Nanobody design against a PTS sugar transporter subunit

A loop phenylalanine marks this site on PTS sugar transporter subunit IIA from Tetragenococcus halophilus, where all three binding loops (CDRs) of the starting nanobody reach it.

Target: MFKSITRKELNDNKTKNTTIPLYPLAKGKLKDIEEVDDSVYSNKTLGDGFAVTPFEGNVYSPVDGKIVSLFPTKHAIGIQDENKIEYLIHIGIDTIDLNGHGFHNTVKLNQNVKAGDLLTEIDLNYILTKKKTTDILFITLSPNLIESLDLIDDKKVGLNELIGKIILK

Starting nanobody: EVQLVESGGGLVQTGGSLRLSCTASGSIFSFVSMGWYRQVPGTQYELVAGILIGGSTRYEDSVKGRFTISRDNAKNTLYLQMNSLKPEDTGMYYCAGFDLDVEAFSWGQGTQVTVSS

Predicted complex (target, then binder):
Amino acid sequence: MFKSITRKELNDNKTKNTTIPLYPLAKGKLKDIEEVDDSVYSNKTLGDGFAVTPFEGNVYSPVDGKIVSLFPTKHAIGIQDENKIEYLIHIGIDTIDLNGHGFHNTVKLNQNVKAGDLLTEIDLNYILTKKKTTDILFITLSPNLIESLDLIDDKKVGLNELIGKIILK
Amino acid sequence: EVQLVESGGGLVQTGGSLRLSCTASGSIFSFVSMGWYRQVPGTQYELVAGILIGGSTRYEDSVKGRFTISRDNAKNTLYLQMNSLKPEDTGMYYCAGFDLDVEAFSWGQGTQVTVSS
């Protein structure tokens, strides 16, 4: 992923294609998906996306949508938006091995969410104590519908700010 | 590892129908994407139809309106209903999906579909 845009360009919504604004997963360090230390994700095997290395354990939805999957191990959450784009939020790498410990979902299957809504609370210290990474991945599962995923080049992100956009085909 | 086994292929005349089934050896709940791929010998695999964990579907343009993919997690089965078959639909059809629990694709061995003139 080599597309970067400034915050001014991001807010300057000049494209005629449908766009979907993206908001932060968490307070933390924003990373392109290629920077994730797991080749399944960094090679975009599941699709384009981004990650956040979180400073805090609260995880938020980057998009408006409906919860369509909650894994029983609580490390992954699926969201579908009004355009039928599906997204996967994957918390950490190899964190399925924790069997749900350290994850506290605050949403239910079929619940509607808006960008910025809390999805789950994670115990960062517990995850790190178990020698797992804490990167939170946001992956678009619908590559056939997506023209591009554009992120700001500023690596430190807070909450309630645009960090990118998806342009639909 | 969940194994995928296709069935329902065969020989059919132009205009006919077939229903392919893909039965998993275990739960498909963790499959974030599943699909039917086809290969004509000497070519790359092409996605014919896909379905995501939340139910969103995708179709290759040449099969839209004729093929329908569906997924039944309770039966651990993926289906492809193939109507109005054409000779161009002839090929080996594979069921495949990405299992998030093991972070890997699973592929079936394929089922032959042959559409005669």

All structures here are predicted, and every outcome is computed from their interfaces rather than measured. Numbering is sequential along each chain. Mutations always belong to the binder, and each variant is compared with the template, the best design so far.

1. What does F29V+I53K do, when binder Phe29 rests on target Phe71 and Pro72, and binder Ile53 on target Ser69 and Phe71? Predicted affinity falls sharply. No reliable pose emerges; lysine's charge may suit the phenylalanine surface poorly.

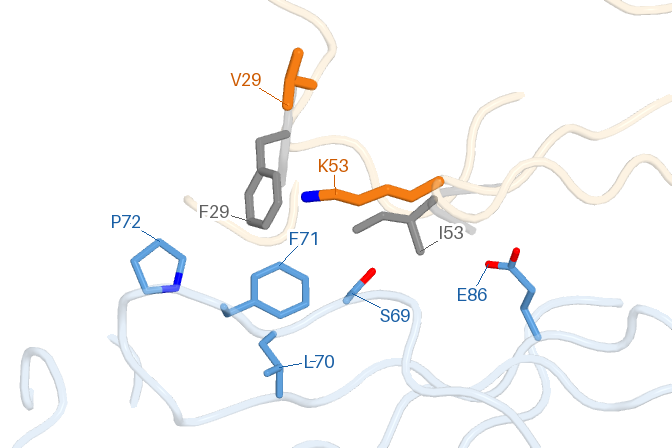
F29V+I53K, with old side chains gray, new ones orange, and target residues including Ser69, Phe71 and Pro72 blue. Each close-up shows one of several predicted models, with close polar atoms joined by dashes; the text counts only contacts that most of the models share.

2. How does F29L+R58K+L100Q fare, changing Phe29 along with Arg58, which touches target Asn144, and Leu100, which meets target Phe71, Leu88 and His90? It scores far below the template. Its placement is uncertain, perhaps because polar glutamine enters a largely hydrophobic patch.

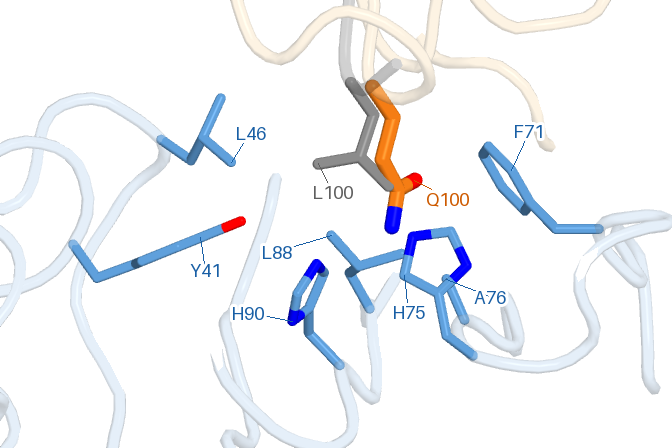
L100Q, laid onto the template's pose, near target Phe71, Leu88 and His90.

3. What follows from S30P+R58F, where Ser30 grazes target Phe71 and Arg58 leans on target Asn144? The modelled interaction gets stronger, making this the template. Pro30 packs against target Phe71 and Phe58 keeps the Asn144 contact. A stiffer CDR1 or aromatic packing could be responsible.

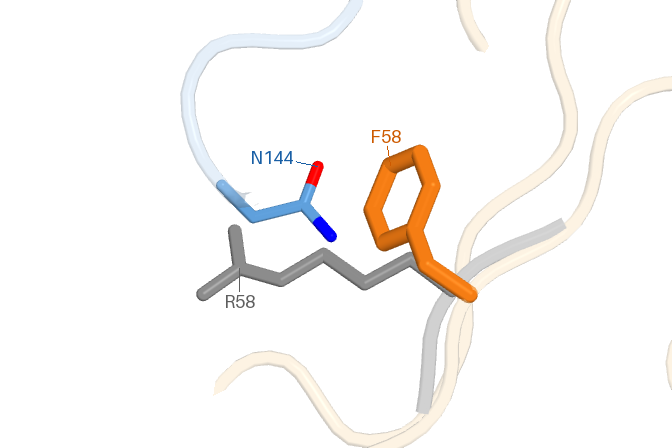
R58F beside target Asn144.

4. What about L52R+G54Y+F58H, given that Leu52 touches target Glu86 and Leu141, Gly54's backbone hydrogen-bonds to that glutamate, and Phe58 meets target Asn144? The variant is predicted to destabilize the complex greatly. It has no dependable pose, and the bulkier arginine and tyrosine may crowd CDR2 away.

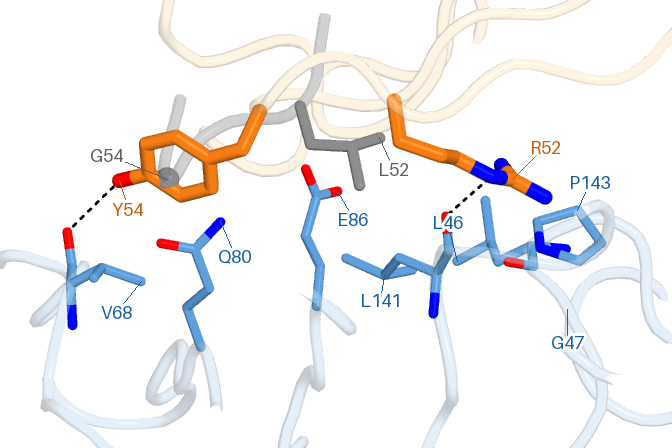
L52R+G54Y near target Gln80, Glu86 and Leu141.

5. How does P30S+L52A+E103D compare, removing Pro30 from target Phe71, trimming Leu52, and shortening Glu103, which hydrogen-bonds to target Tyr41? Predicted affinity falls steeply. Asp103 bonds to target His90 instead, Ala52 keeps leucine's partners, and packing on target Phe71, Leu88 and Ile96 thins. Looser CDR1 and CDR3 contacts are a plausible cause.

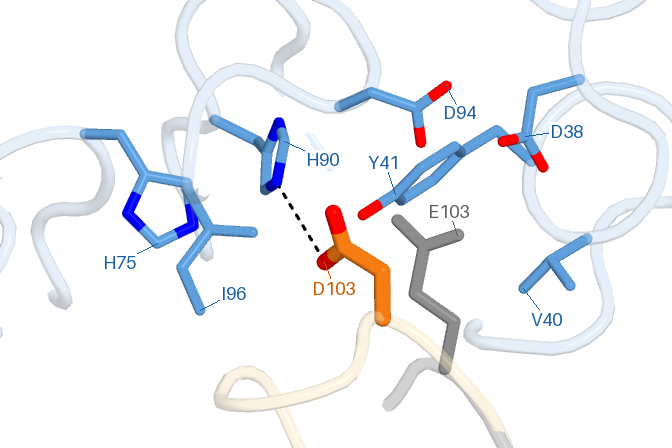
E103D near target Tyr41, His90 and Asp94.

6. What happens with V32I+I53R+S56G, when Val32 touches target Leu46 and Leu88, Ile53 meets target Ser69 and Phe71, and Ser56 hydrogen-bonds to target Gln80, Lys84 and Glu86? The modelled interaction gets much weaker. The pose is unresolved, with serine's lost hydroxyl and another positive charge at 53 both suspects.

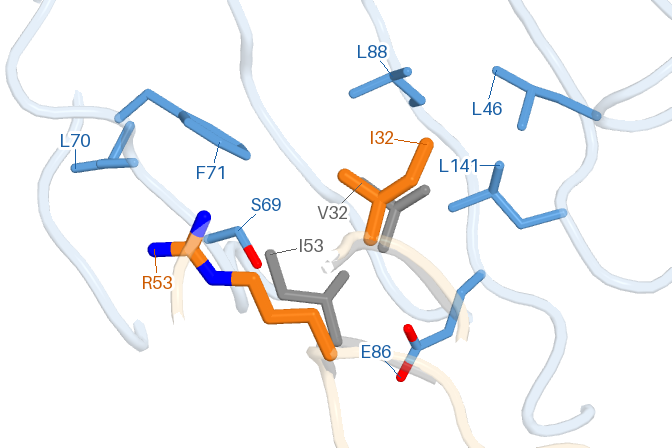
V32I+I53R near target Leu46, Ser69, Phe71 and Leu88.

7. What does D101L+E103L do, with Asp101 against target Ile96, and Glu103 bonded to target Tyr41 near the target's acidic Asp38 and Asp94? The variant scores far below the template. Leu101 keeps the Ile96 contact, and Leu103 lies against target Val40 and Tyr41. Hydrogen bonding at 103 may matter more than relieving charge repulsion.

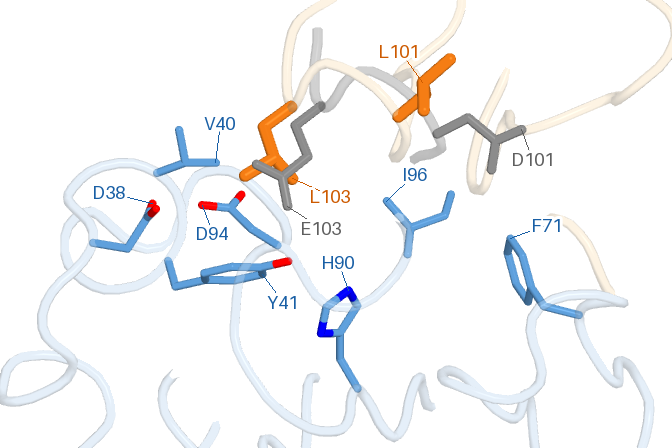
D101L+E103L near target Val40, Tyr41 and Ile96.

8. And S33R+L52A+D101Y, where Ser33 lacks a steady partner, Leu52 touches target Glu86 and Leu141, and Asp101 meets target Ile96? Predicted affinity rises, and this becomes the template. Arg33 hydrogen-bonds to target Leu46's backbone and reaches target Pro143, Ala52 retains leucine's partners, and Tyr101 spans target Phe71 and Ile96. Alanine may make room for arginine while tyrosine adds packing, but their contributions cannot be separated.

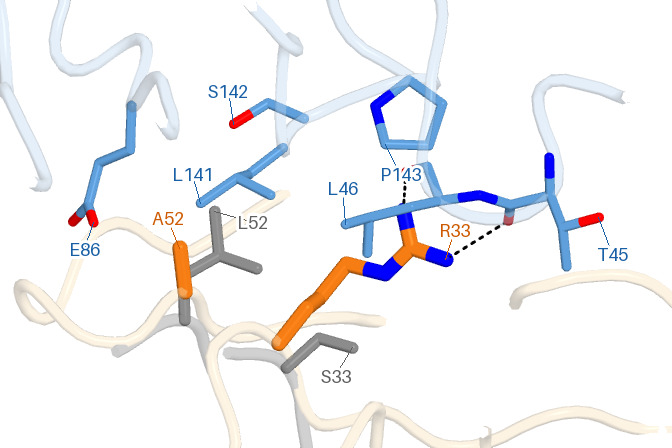
S33R+L52A near target Leu46, Glu86, Leu141 and Pro143.

9. What comes of Y59L+F105G, when Tyr59 brushes target Asn144 and Phe105 covers target Thr45 and Leu46? The modelled interaction gets far weaker. Leu59 stays peripheral, Gly105 holds no lasting contact, and binder Leu47 loses target Pro143 and Asn144. Removing the ring from a hydrophobic surface is the likelier cause.

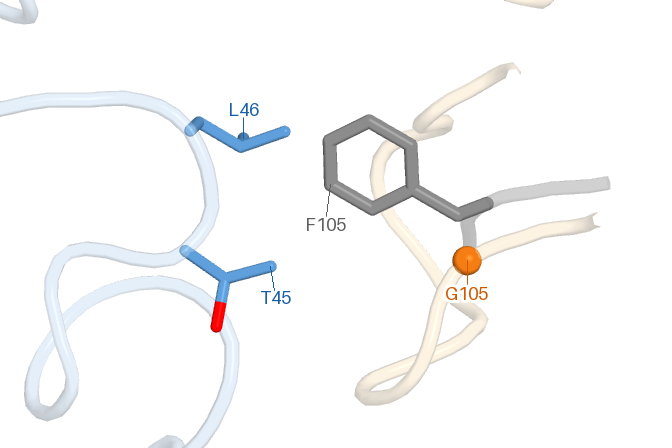
F105G beside target Thr45 and Leu46.

10. How does P30D+F58H fare, with Pro30 now just skimming target Phe71 and Phe58 lying along target Leu141 through Leu145? It scores below the template. Asp30 finds no consistent partner, His58 misses target Leu141, and binder Phe29 leaves target Phe71 and Pro72. More polar side chains may pack less well here.

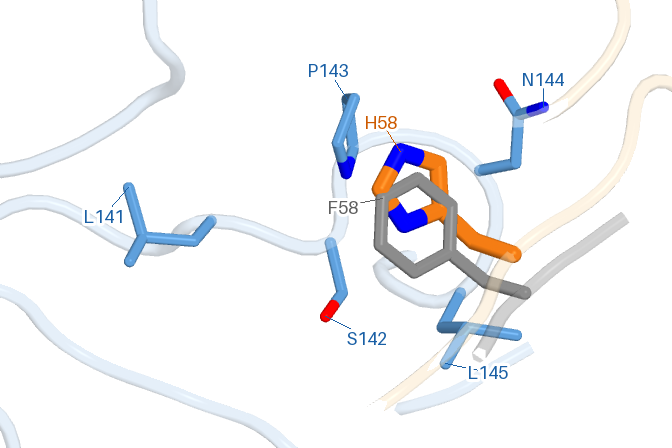
F58H along target Leu141 through Leu145.

11. What does A52R+G55L bring, given Ala52's contact with target Glu86 and Leu141 and Gly55's backbone bond to that glutamate? Predicted affinity falls a long way. No trustworthy pose appears; crowding may outweigh any attraction between arginine and glutamate, and the turn may need glycine's flexibility.

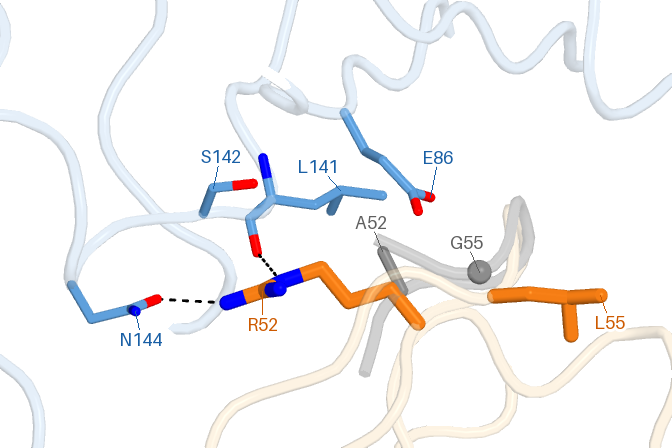
A52R+G55L near target Glu86 and Leu141.

12. What about Y101A+E103I, where Tyr101 bridges target Phe71 and Ile96 and Glu103 now hydrogen-bonds to target His90? The pair is predicted to destabilize the complex severely. Ala101 hardly reaches target Ile96, and Ile103 trades the bond for contact with target Val40. Both the lost ring and the lost bond probably matter.

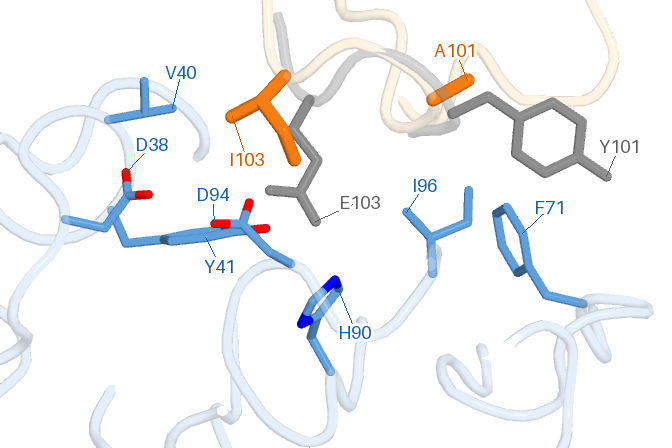
Y101A+E103I near target Val40, Phe71, His90 and Ile96.

13. How does F29S+L100V compare, with Phe29 on target Phe71 and Pro72, and Leu100 now on target Phe71 and His75? It scores above the template and replaces it. Ser29 makes no steady contact, but Val100 stays on target Phe71 and adds a backbone hydrogen bond to target His75, while binder Tyr101 gains target Thr73. The shorter, still hydrophobic valine may let CDR3 settle closer.

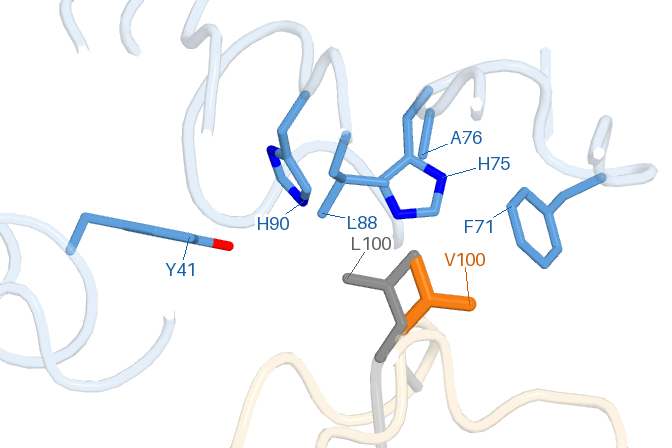
L100V near target Phe71, His75 and Leu88.

14. What follows from V32W+G55K, when Val32 sits among target Phe71, Leu88 and Leu141, and Gly55's backbone bonds to target Glu86? The modelled interaction gets much weaker. Trp32 touches a wider surface and Lys55 keeps the bond, but binder Arg33 and Val100 lose hydrogen bonds to target Leu141 and His75, respectively. Tryptophan may displace its neighbours, or lysine may strain the turn.

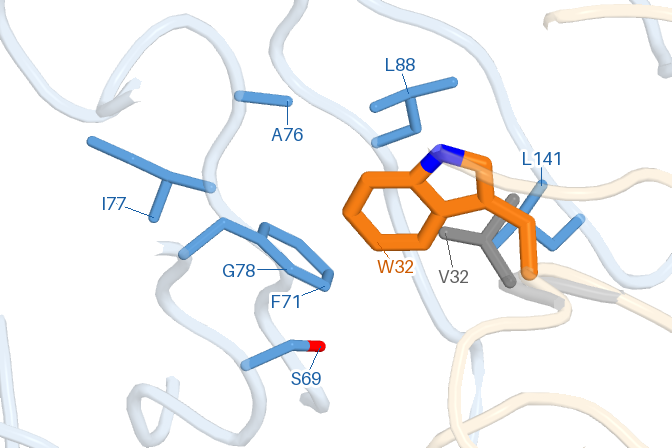
V32W near target Ser69, Phe71, Leu88 and Leu141.

15. What does R33G+G55N+Y59N do, with Arg33 bonded to the backbone of target Thr45, Leu46 and Leu141, Gly55 bonded to target Glu86, and Tyr59 grazing target Asn144? Predicted affinity falls sharply. The binder cannot be placed with confidence, plausibly because arginine's anchoring is gone, though replacing Gly55 may contribute.

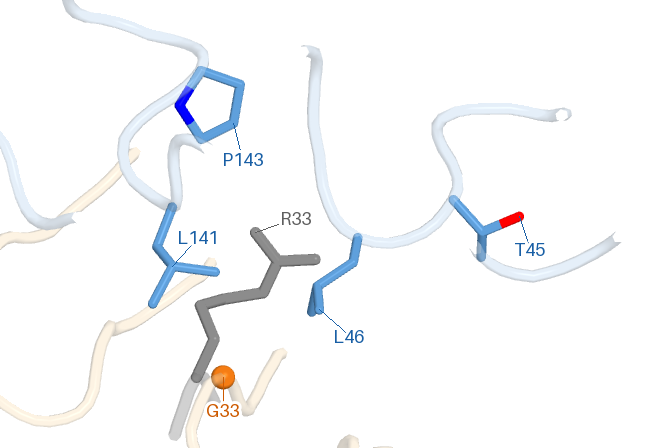
R33G near target Thr45, Leu46, Leu141 and Pro143.

The best design is variant 13, which carries F29S+S30P+S33R+L52A+R58F+L100V+D101Y. It scores far above the start and has a confidently predicted interface.

Final nanobody: EVQLVESGGGLVQTGGSLRLSCTASGSISPFVRMGWYRQVPGTQYELVAGIAIGGSTFYEDSVKGRFTISRDNAKNTLYLQMNSLKPEDTGMYYCAGFDVYVEAFSWGQGTQVTVSS

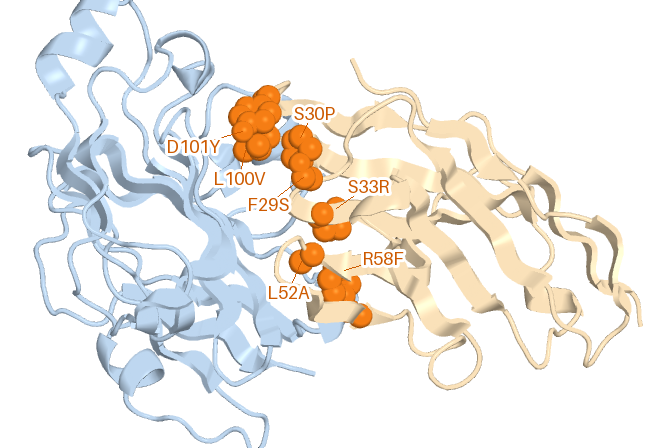
The final complex, with the target pale blue, the binder pale orange, and side chains that differ from the start as orange spheres.

What does this target want from a binder? Around target Phe71, the predictions favor compact hydrophobic side chains at binder positions 32, 53 and 100, with a tyrosine at 101 reaching target Ile96. They favor aromatic cover elsewhere too: binder Phe58 along target Leu141 through Leu145, and binder Phe98 and Phe105 over target Leu46.

The favored polar anchors are binder Arg33 against the target backbone, Glu103 bonded to target His90, and the Gly54, Gly55 and Ser56 turn around target Glu86, with a small alanine nearby at 52. Because mutations come in groups, these preferences are inferences. On that basis, the predictions argue against positive charge at binder 52 or 53, bulk at 32, 54 or 55, a polar side chain at 100, a hydrophobic one at 103, and removing the rings at 101 or 105.